Scientist: How does an antibody grip a small helical surface where exposed phenylalanines and leucines sit among arginines and glutamates? It has to cover the greasy patches without stranding a charge. The target is a carrier domain of linear gramicidin synthase subunit C from Brevibacillus parabrevis.

Target sequence: EPRNQAEELIASIWSQVLGVEKVGIHDNFFELGGHSLLATRVISRLREVFGVEQSVRSIFEHPTIDAWSEQTAALQ

Starting antibody Fv: VH: QVQLVQSGAEVKKPGSSVKVSCKASGGTFSNAEVSWVRQAPGQGLEYLGWIVVIDGGSKYNEKFKGRVTITADKSTSTAYMELSSLRSEDTAVYYCARDLDPFDPDDFLKYWGQGTMVTVSS VL: DVVMTQSPLSLPVTLGQPASISCRSSQSLYWDPDEDLLYWFQQRPGQSPRRLIYKASNRSSGVPDRFSGSGSGTDFTLKISRVEAEDVGVYYCMQLLHTPLTFGQGTKLEIK

Folding the sequences together gives this model.
Amino acid sequence: EPRNQAEELIASIWSQVLGVEKVGIHDNFFELGGHSLLATRVISRLREVFGVEQSVRSIFEHPTIDAWSEQTAALQ
Amino acid sequence: QVQLVQSGAEVKKPGSSVKVSCKASGGTFSNAEVSWVRQAPGQGLEYLGWIVVIDGGSKYNEKFKGRVTITADKSTSTAYMELSSLRSEDTAVYYCARDLDPFDPDDFLKYWGQGTMVTVSS
Amino acid sequence: DVVMTQSPLSLPVTLGQPASISCRSSQSLYWDPDEDLLYWFQQRPGQSPRRLIYKASNRSSGVPDRFSGSGSGTDFTLKISRVEAEDVGVYYCMQLLHTPLTFGQGTKLEIK
Repeated sequence: EPRNQAEELIASIWSQVLGVEKVGIHDNFFELGGHSLLATRVISRLREVFGVEQSVRSIFEHPTIDAWSEQTAALQ
Repeated sequence: QVQLVQSGAEVKKPGSSVKVSCKASGGTFSNAEVSWVRQAPGQGLEYLGWIVVIDGGSKYNEKFKGRVTITADKSTSTAYMELSSLRSEDTAVYYCARDLDPFDPDDFLKYWGQGTMVTVSS
Repeated sequence: DVVMTQSPLSLPVTLGQPASISCRSSQSLYWDPDEDLLYWFQQRPGQSPRRLIYKASNRSSGVPDRFSGSGSGTDFTLKISRVEAEDVGVYYCMQLLHTPLTFGQGTKLEIK
């Protein structure tokens, strides 16, 4: 489950893009039904919401919200 | 130039399992999205599922829930599809398909293997 | 499951004439303009499928410009402006937005 407001927003973005009702921070993007085309939509929305410059590669390398958030915070 | 070479045709009895391989050459395999699609004789295409090689994450078509397993071996650049509890209606050509660059949205399902005929008969 | 319905299922065409194949999705594939997740595939006799069109209207590299895709939302069309003998085969649409990913039933194109 999300542990803070940022993780809640990221989970909401994943939920909307993937069409799944609930997303936990340890859920794997690709096991939820995500693929590279949907990852592009997620990255676009994350850029709009957080102003981060990340690529689709970041989701492939860190396919859970907690791992993605940690890596992104380290880059900011 | 990506090339996908699949294992040879198989004849199986009902109730057994089959494991089809898909060896990739060219491109970076560790970043690949590899899909499996089948086609029964004279019928259309049916999607089985995929694997993202870098983390092993996979998603299966629920129609095949519990019978299909998709895996990958980075050291040999090979993806596998295993179908268990085989039935006569599983007789089909099984295709693997992949991207070259998963970060290019235009690459999804661009490259296809030659297909592997699996025949299930008693 | 999202049902993809193609029309016609059999399409005899005179060489050199245009052909048109319809694909309808039971759910919208729309997200943003020009971002509909709908692909078209060609399968020539005895061959593996070949991707022709990605995201409804974009030709894959190496695909002749006589092939074009259009449509949005639930209704999509593949057109061949001048059918050639090499175009014989079965054409499939495929949606990539909703899990599981699903194909249309196929349209068999033949020269009459």

Colleague: All structures and outcomes here are computed predictions, with no measurement behind them. HC and LC mark the binder's heavy and light chains, each numbered sequentially. Every round is compared with the template, the best design so far, and swaps carry forward only if they improve on it.

Scientist: Take HC Phe103Gln, in CDR-H3. The phenylalanine lies against target Val56, Arg57 and Phe60. Variant and template are predicted to bind about equally: true or false?

Colleague: True, so the template stays. Glutamine keeps only the contact with target Arg57, which suggests the ring's other contacts add little.

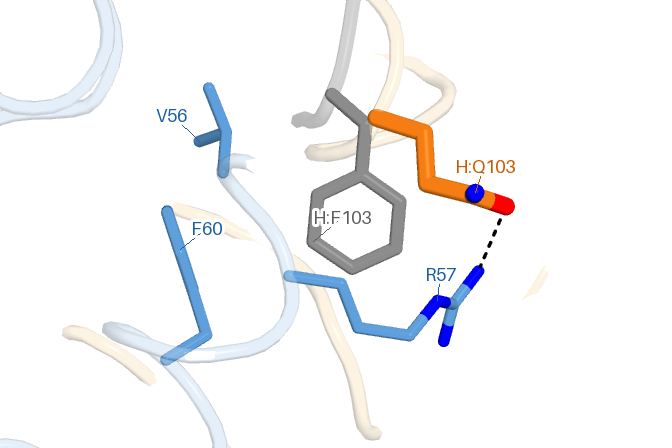
HC Phe103Gln beside target Val56, Arg57 and Phe60, with the old side chain gray, the new one orange and target residues blue. Dashes in these pictures mark polar contacts in a single prediction; the description keeps to bonds found in a majority of the models.

Scientist: HC Lys59Val replaces a CDR-H2 lysine resting on target Gly33. What's the predicted effect on binding?

Colleague: Negative. The variant can't be placed reliably, but a short, branched, nonpolar side chain may be a poor match for this loop's exposed backbone.

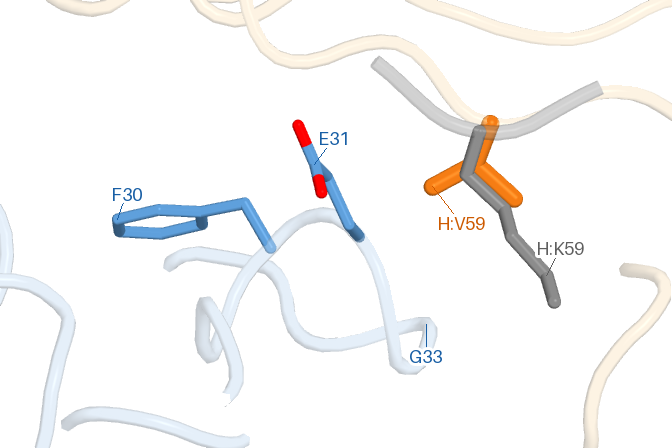
HC Lys59Val near target Phe30, Glu31 and Gly33.

Scientist: Next is HC Glu33Leu + LC Glu35Tyr. In CDR-H1, Glu33 hydrogen-bonds to the side chain and backbone of target Ser36 and touches target Phe60. In CDR-L1, Glu35 bonds through its backbone to target Arg41. I only have budget for improvements. Does this qualify?

Colleague: It doesn't; predicted binding drops sharply, and the new geometry is uncertain. Leucine's side chain can't hydrogen-bond to the serine, a plausible cause, though the tyrosine may share the blame.

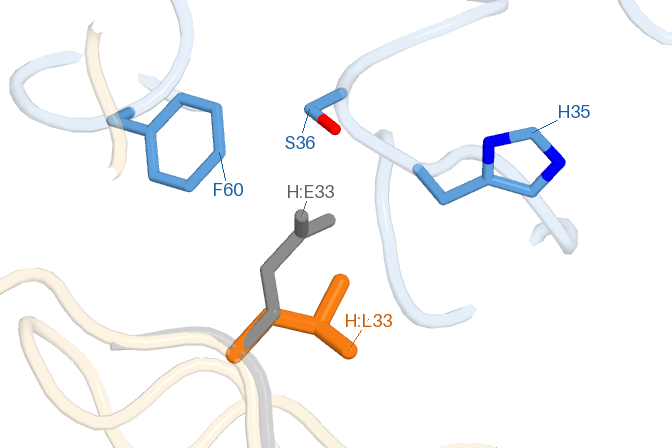
HC Glu33Leu, laid onto the template's pose, with target His35, Ser36 and Phe60.

Scientist: Consider HC Ser58Thr + LC Leu37His. The CDR-H2 serine grazes target Phe30 and Glu31, while the CDR-L1 leucine sits against the target's own Leu37 and Arg41. I claim predicted binding stays level. True or false?

Colleague: False; it's predicted to be far weaker, with no dependable structure to inspect. Polar histidine may disturb the pairing of leucines, but this round can't separate the swaps.

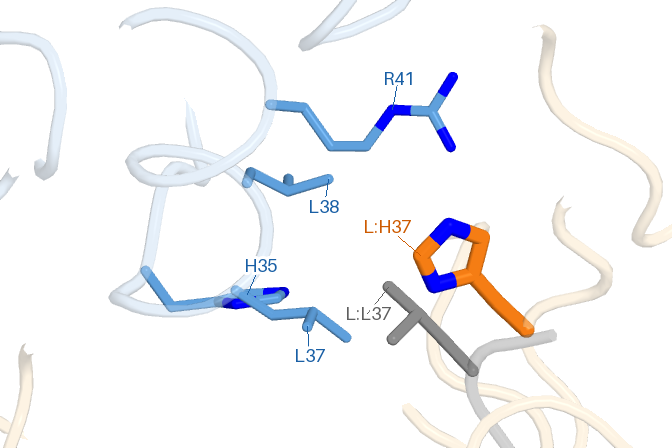
LC Leu37His with target His35, Leu37, Leu38 and Arg41.

Scientist: LC Leu101Gln changes a CDR-L3 residue that only brushes target His35. The predicted effect?

Colleague: Negative. The variant's placement is unresolved, and so faint a contact doesn't explain the loss. Perhaps the leucine supports the binder's own loops.

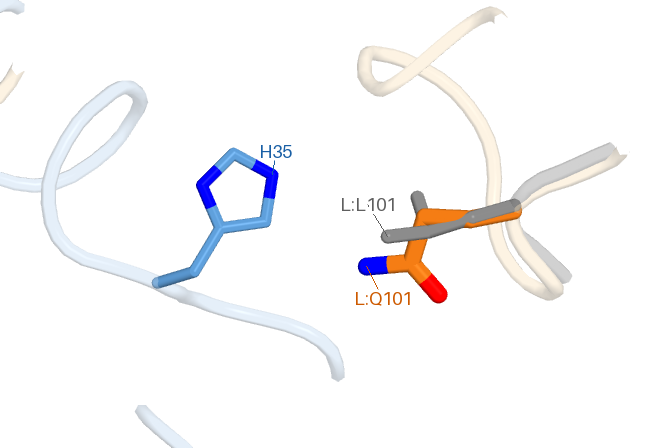
LC Leu101Gln beside target His35.

Scientist: Also in CDR-L3, LC Leu96 makes a backbone hydrogen bond to target His35. Does LC Leu96Glu earn a place in my budget?

Colleague: No; computed binding falls a long way, and the new contacts can't be trusted. Glutamate has the same backbone, so I suspect the cost lies in burying a charge near target Leu37.

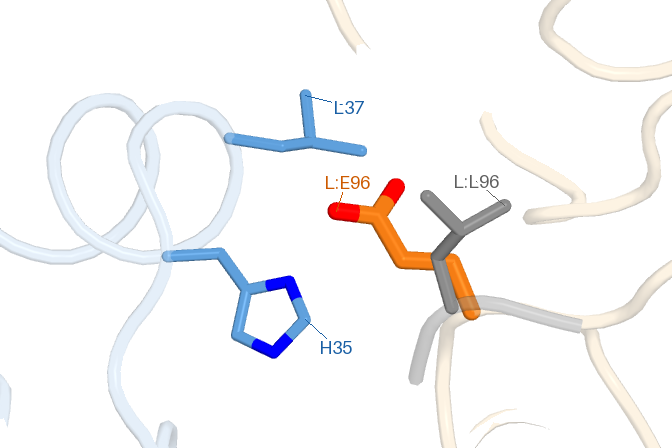
LC Leu96Glu with target His35 and Leu37.

Scientist: Now HC Gly57Asn + HC Phe103Tyr. The CDR-H2 glycine skims target Asn28 and Glu31, and the phenylalanine meets target Val56, Arg57 and Phe60. About equal to the template, true or false?

Colleague: False; the variant is predicted to bind worse, in no clear orientation. The loop may need glycine's flexibility, or tyrosine's hydroxyl may fit badly. Neither is isolated here.

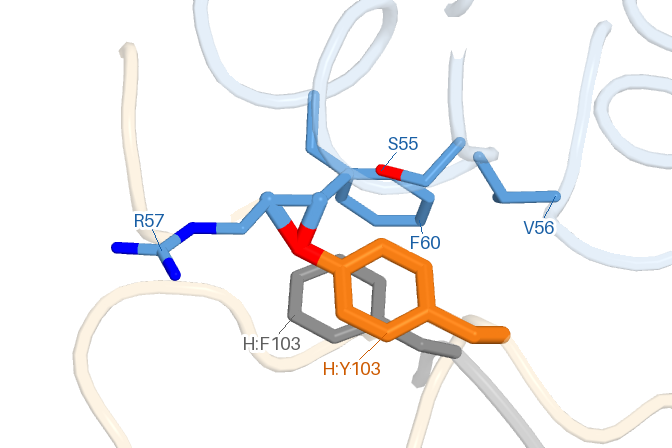
HC Phe103Tyr with target Ser55, Val56, Arg57 and Phe60.

Scientist: What does HC Asp55Trp + LC Trp31Tyr do to predicted binding? The CDR-H2 aspartate hydrogen-bonds to target Asn28 and touches Pro63. The CDR-L1 tryptophan covers target Val17 and Arg41.

Colleague: The effect is negative. Without a trustworthy pose, I can only suggest that tryptophan trades a polar contact for awkward bulk, or that the smaller tyrosine covers less surface.

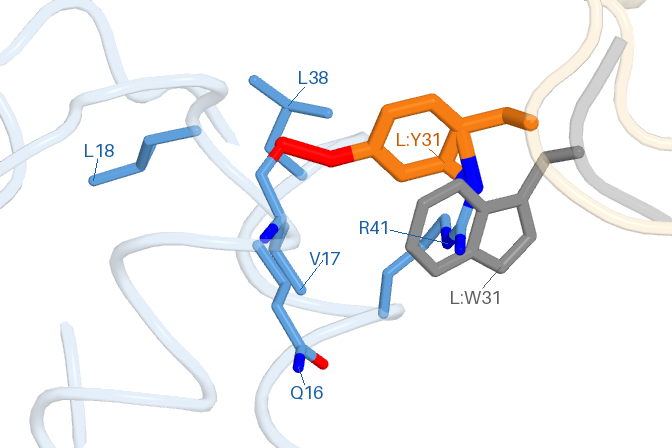
LC Trp31Tyr near target Gln16, Val17, Leu38 and Arg41.

Scientist: HC Lys59Asn + LC Trp31Asp replaces the lysine on target Gly33 and the tryptophan on target Val17 and Arg41. Does it qualify as an improvement?

Colleague: It doesn't; predicted binding is flat. HC Asn59 hydrogen-bonds to the backbone of target Glu31, and LC Asp31 forms salt bridges with target Arg41 and Arg45. Those polar contacts may repay the lost packing, although one swap could be masking the other.

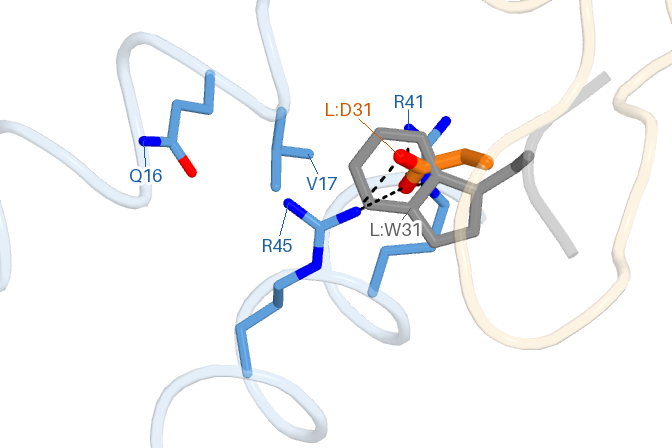
LC Trp31Asp with target Gln16, Val17, Arg41 and Arg45.

Scientist: HC Asp55Val changes only the aspartate that bonds to target Asn28 and leans on Pro63. True or false: it matches the template?

Colleague: False; modelled binding is weaker and the arrangement uncertain. Valine is close in size but nonpolar, so the position seems to need a hydrogen-bonding group.

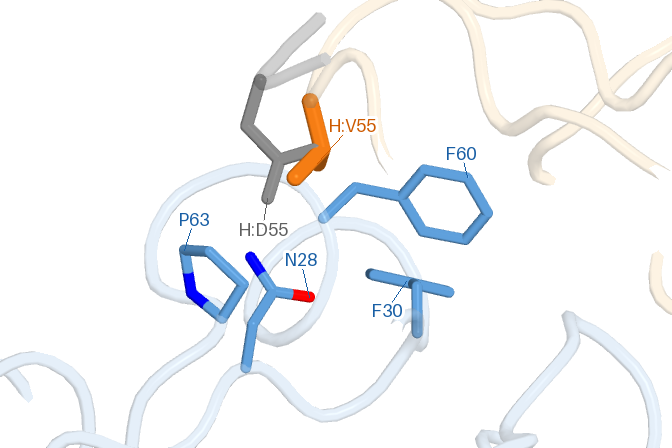
HC Asp55Val with target Asn28, Phe30, Phe60 and Pro63.

Scientist: Next door, HC Ile54 presses against target Phe60. A verdict on the predicted effect of HC Ile54Thr?

Colleague: Neutral. Threonine hardly reaches the ring, so close packing from this position appears dispensable. The starting design remains the template.

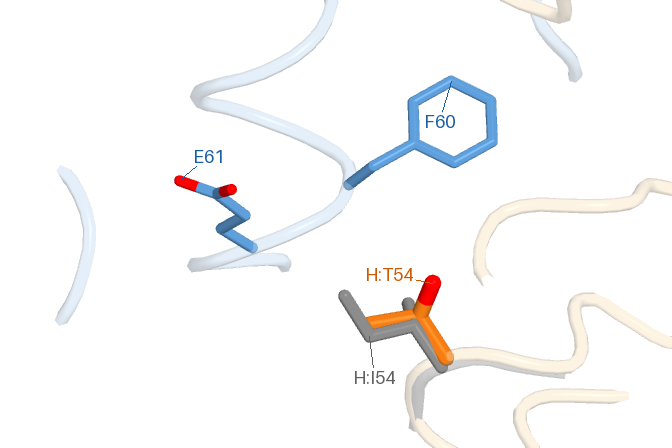
HC Ile54Thr beside target Phe60 and Glu61.

Scientist: HC Asp55Asn puts an amide in place of the carboxylate by target Asn28 and Pro63. Is it worth my budget?

Colleague: It is; predicted binding rises greatly, and this becomes the template. HC Asn55 nestles against target Phe30 and Pro63 and hydrogen-bonds to the backbone of Phe60. Elsewhere, HC Trp50 gains a bond to the backbone of target Phe30, and LC Thr99 meets target Gly33. An amide can donate a hydrogen bond, unlike valine or charged aspartate, and is probably cheaper than a carboxylate to bury beside these rings.

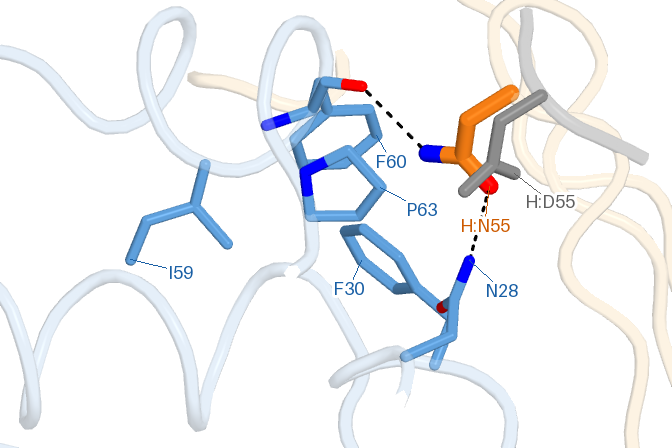
HC Asp55Asn with target Asn28, Phe30, Phe60 and Pro63.

Scientist: On that template, LC Leu97Asn changes a CDR-L3 leucine in marginal contact with target Leu38 and Arg41. They bind about equally, true or false?

Colleague: False; the variant is predicted to bind better, so the template now carries both asparagines. LC Asn97 hydrogen-bonds to target Arg41, while LC Thr99 loses its contact with target Gly33. A polar partner for the arginine seems more useful than a loosely placed leucine.

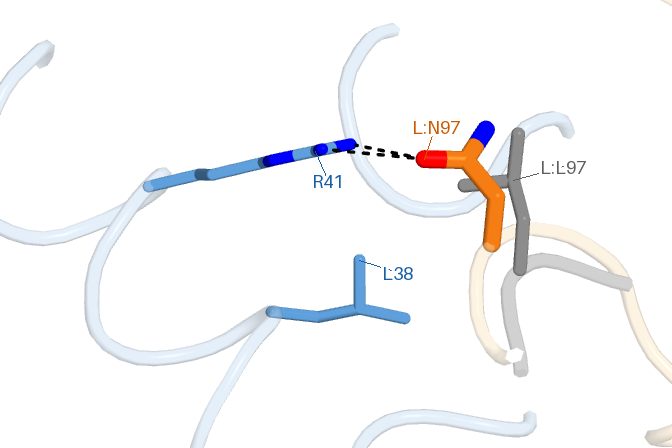
LC Leu97Asn beside target Leu38 and Arg41.

Scientist: Then HC Asn55Val + LC Asn97Trp. The first asparagine engages target Phe30, Pro63 and the Phe60 backbone, and the second bonds to target Arg41. What's the predicted effect?

Colleague: Strongly negative. HC Val55 retains only target Pro63. LC Trp97 lies on target Leu38 and Arg41 and bonds to the Val17 backbone, yet both asparagine hydrogen bonds are gone. Valine's earlier showing makes it a suspect, but the tryptophan's own effect is unknown.

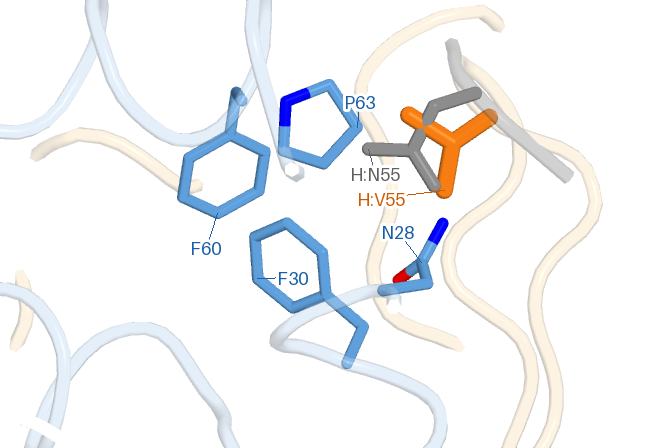
HC Asn55Val with target Asn28, Phe30, Phe60 and Pro63.

Scientist: What about LC Leu37His alone? In this template the leucine contacts target Leu37, Leu38 and Arg41. Does it qualify for funding?

Colleague: It doesn't; expected binding goes down. Histidine keeps those neighbors and adds a hydrogen bond to target Arg41, and LC Leu96 gains contact with target Leu37, so contacts alone don't explain it. Burying a polar ring against leucines may cost more than the bond returns, which also fits the earlier paired swap.

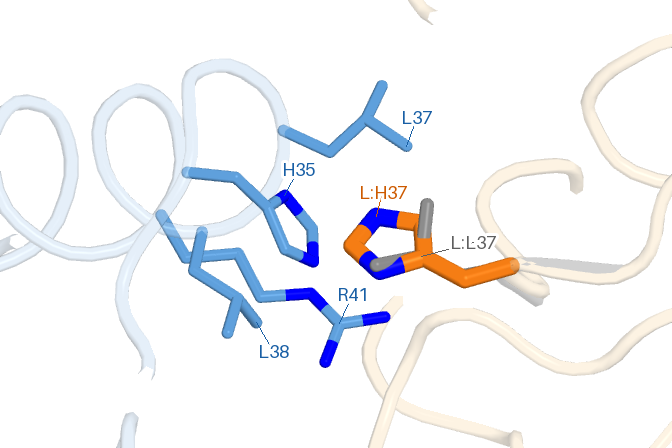
LC Leu37His among target His35, Leu37, Leu38 and Arg41.

Scientist: In CDR-H3, take HC Pro102Tyr + HC Phe103Met. The proline touches target Phe60, and the phenylalanine now touches target Arg57 and Phe60. No real change in predicted binding, true or false?

Colleague: False; predicted binding improves, and both swaps join the template. HC Tyr102 spans target Arg57 and Phe60, HC Met103 rests on that arginine, and LC Thr99 regains target Gly33. An aromatic ring may be better placed at HC 102, though neither swap can take the credit alone.

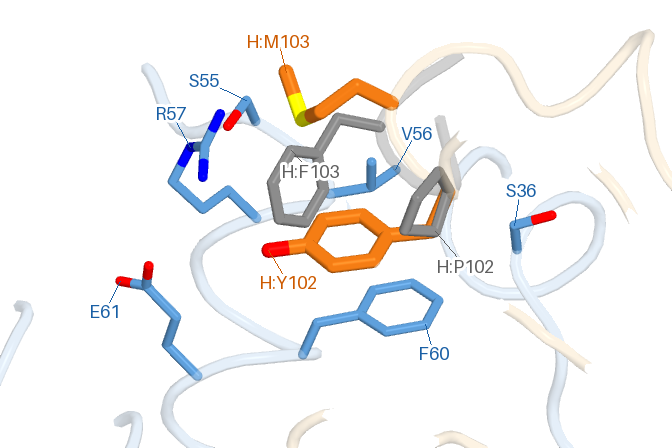
HC Pro102Tyr + HC Phe103Met with target Ser36, Val56, Arg57, Phe60 and Glu61.

Scientist: Which design ranks highest overall?

Colleague: The one with HC Asp55Asn + HC Pro102Tyr + HC Phe103Met + LC Leu97Asn. It is predicted to bind far better than the start, with a confidently modelled interface.

Its sequence: VH: QVQLVQSGAEVKKPGSSVKVSCKASGGTFSNAEVSWVRQAPGQGLEYLGWIVVINGGSKYNEKFKGRVTITADKSTSTAYMELSSLRSEDTAVYYCARDLDYMDPDDFLKYWGQGTMVTVSS VL: DVVMTQSPLSLPVTLGQPASISCRSSQSLYWDPDEDLLYWFQQRPGQSPRRLIYKASNRSSGVPDRFSGSGSGTDFTLKISRVEAEDVGVYYCMQLNHTPLTFGQGTKLEIK

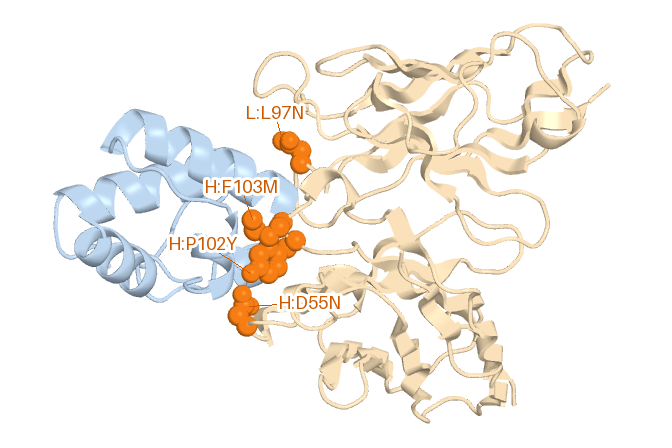
The whole final complex, with the target pale blue, the binder pale orange and side chains that differ from the start as orange spheres.

Scientist: So what does this target want from a binder?

Colleague: The predictions favor small neutral amides beside hydrophobic packing. The clearest case is asparagine at HC 55, reaching the backbone of target Phe60, followed by asparagine at LC 97 for target Arg41. They also favor HC Tyr102 paired with HC Met103 over target Arg57 and Phe60, and leucine at LC 37 against the target's leucines.

HC Glu33 holds target Ser36 and looks worth keeping, though it changes only in a pair. HC Trp50, HC Val52, HC Phe108 and LC Tyr39 supply further packing, untested by swaps. HC 54 tolerates threonine, HC 103 tolerates glutamine, and LC 31 accepts aspartate, at least alongside HC Asn59.

The predictions disfavor valine at HC 55 or HC 59, histidine at LC 37, glutamine at LC 101 and especially glutamate at LC 96. An added hydrogen bond seems to pay only where the surroundings suit the polar group that makes it.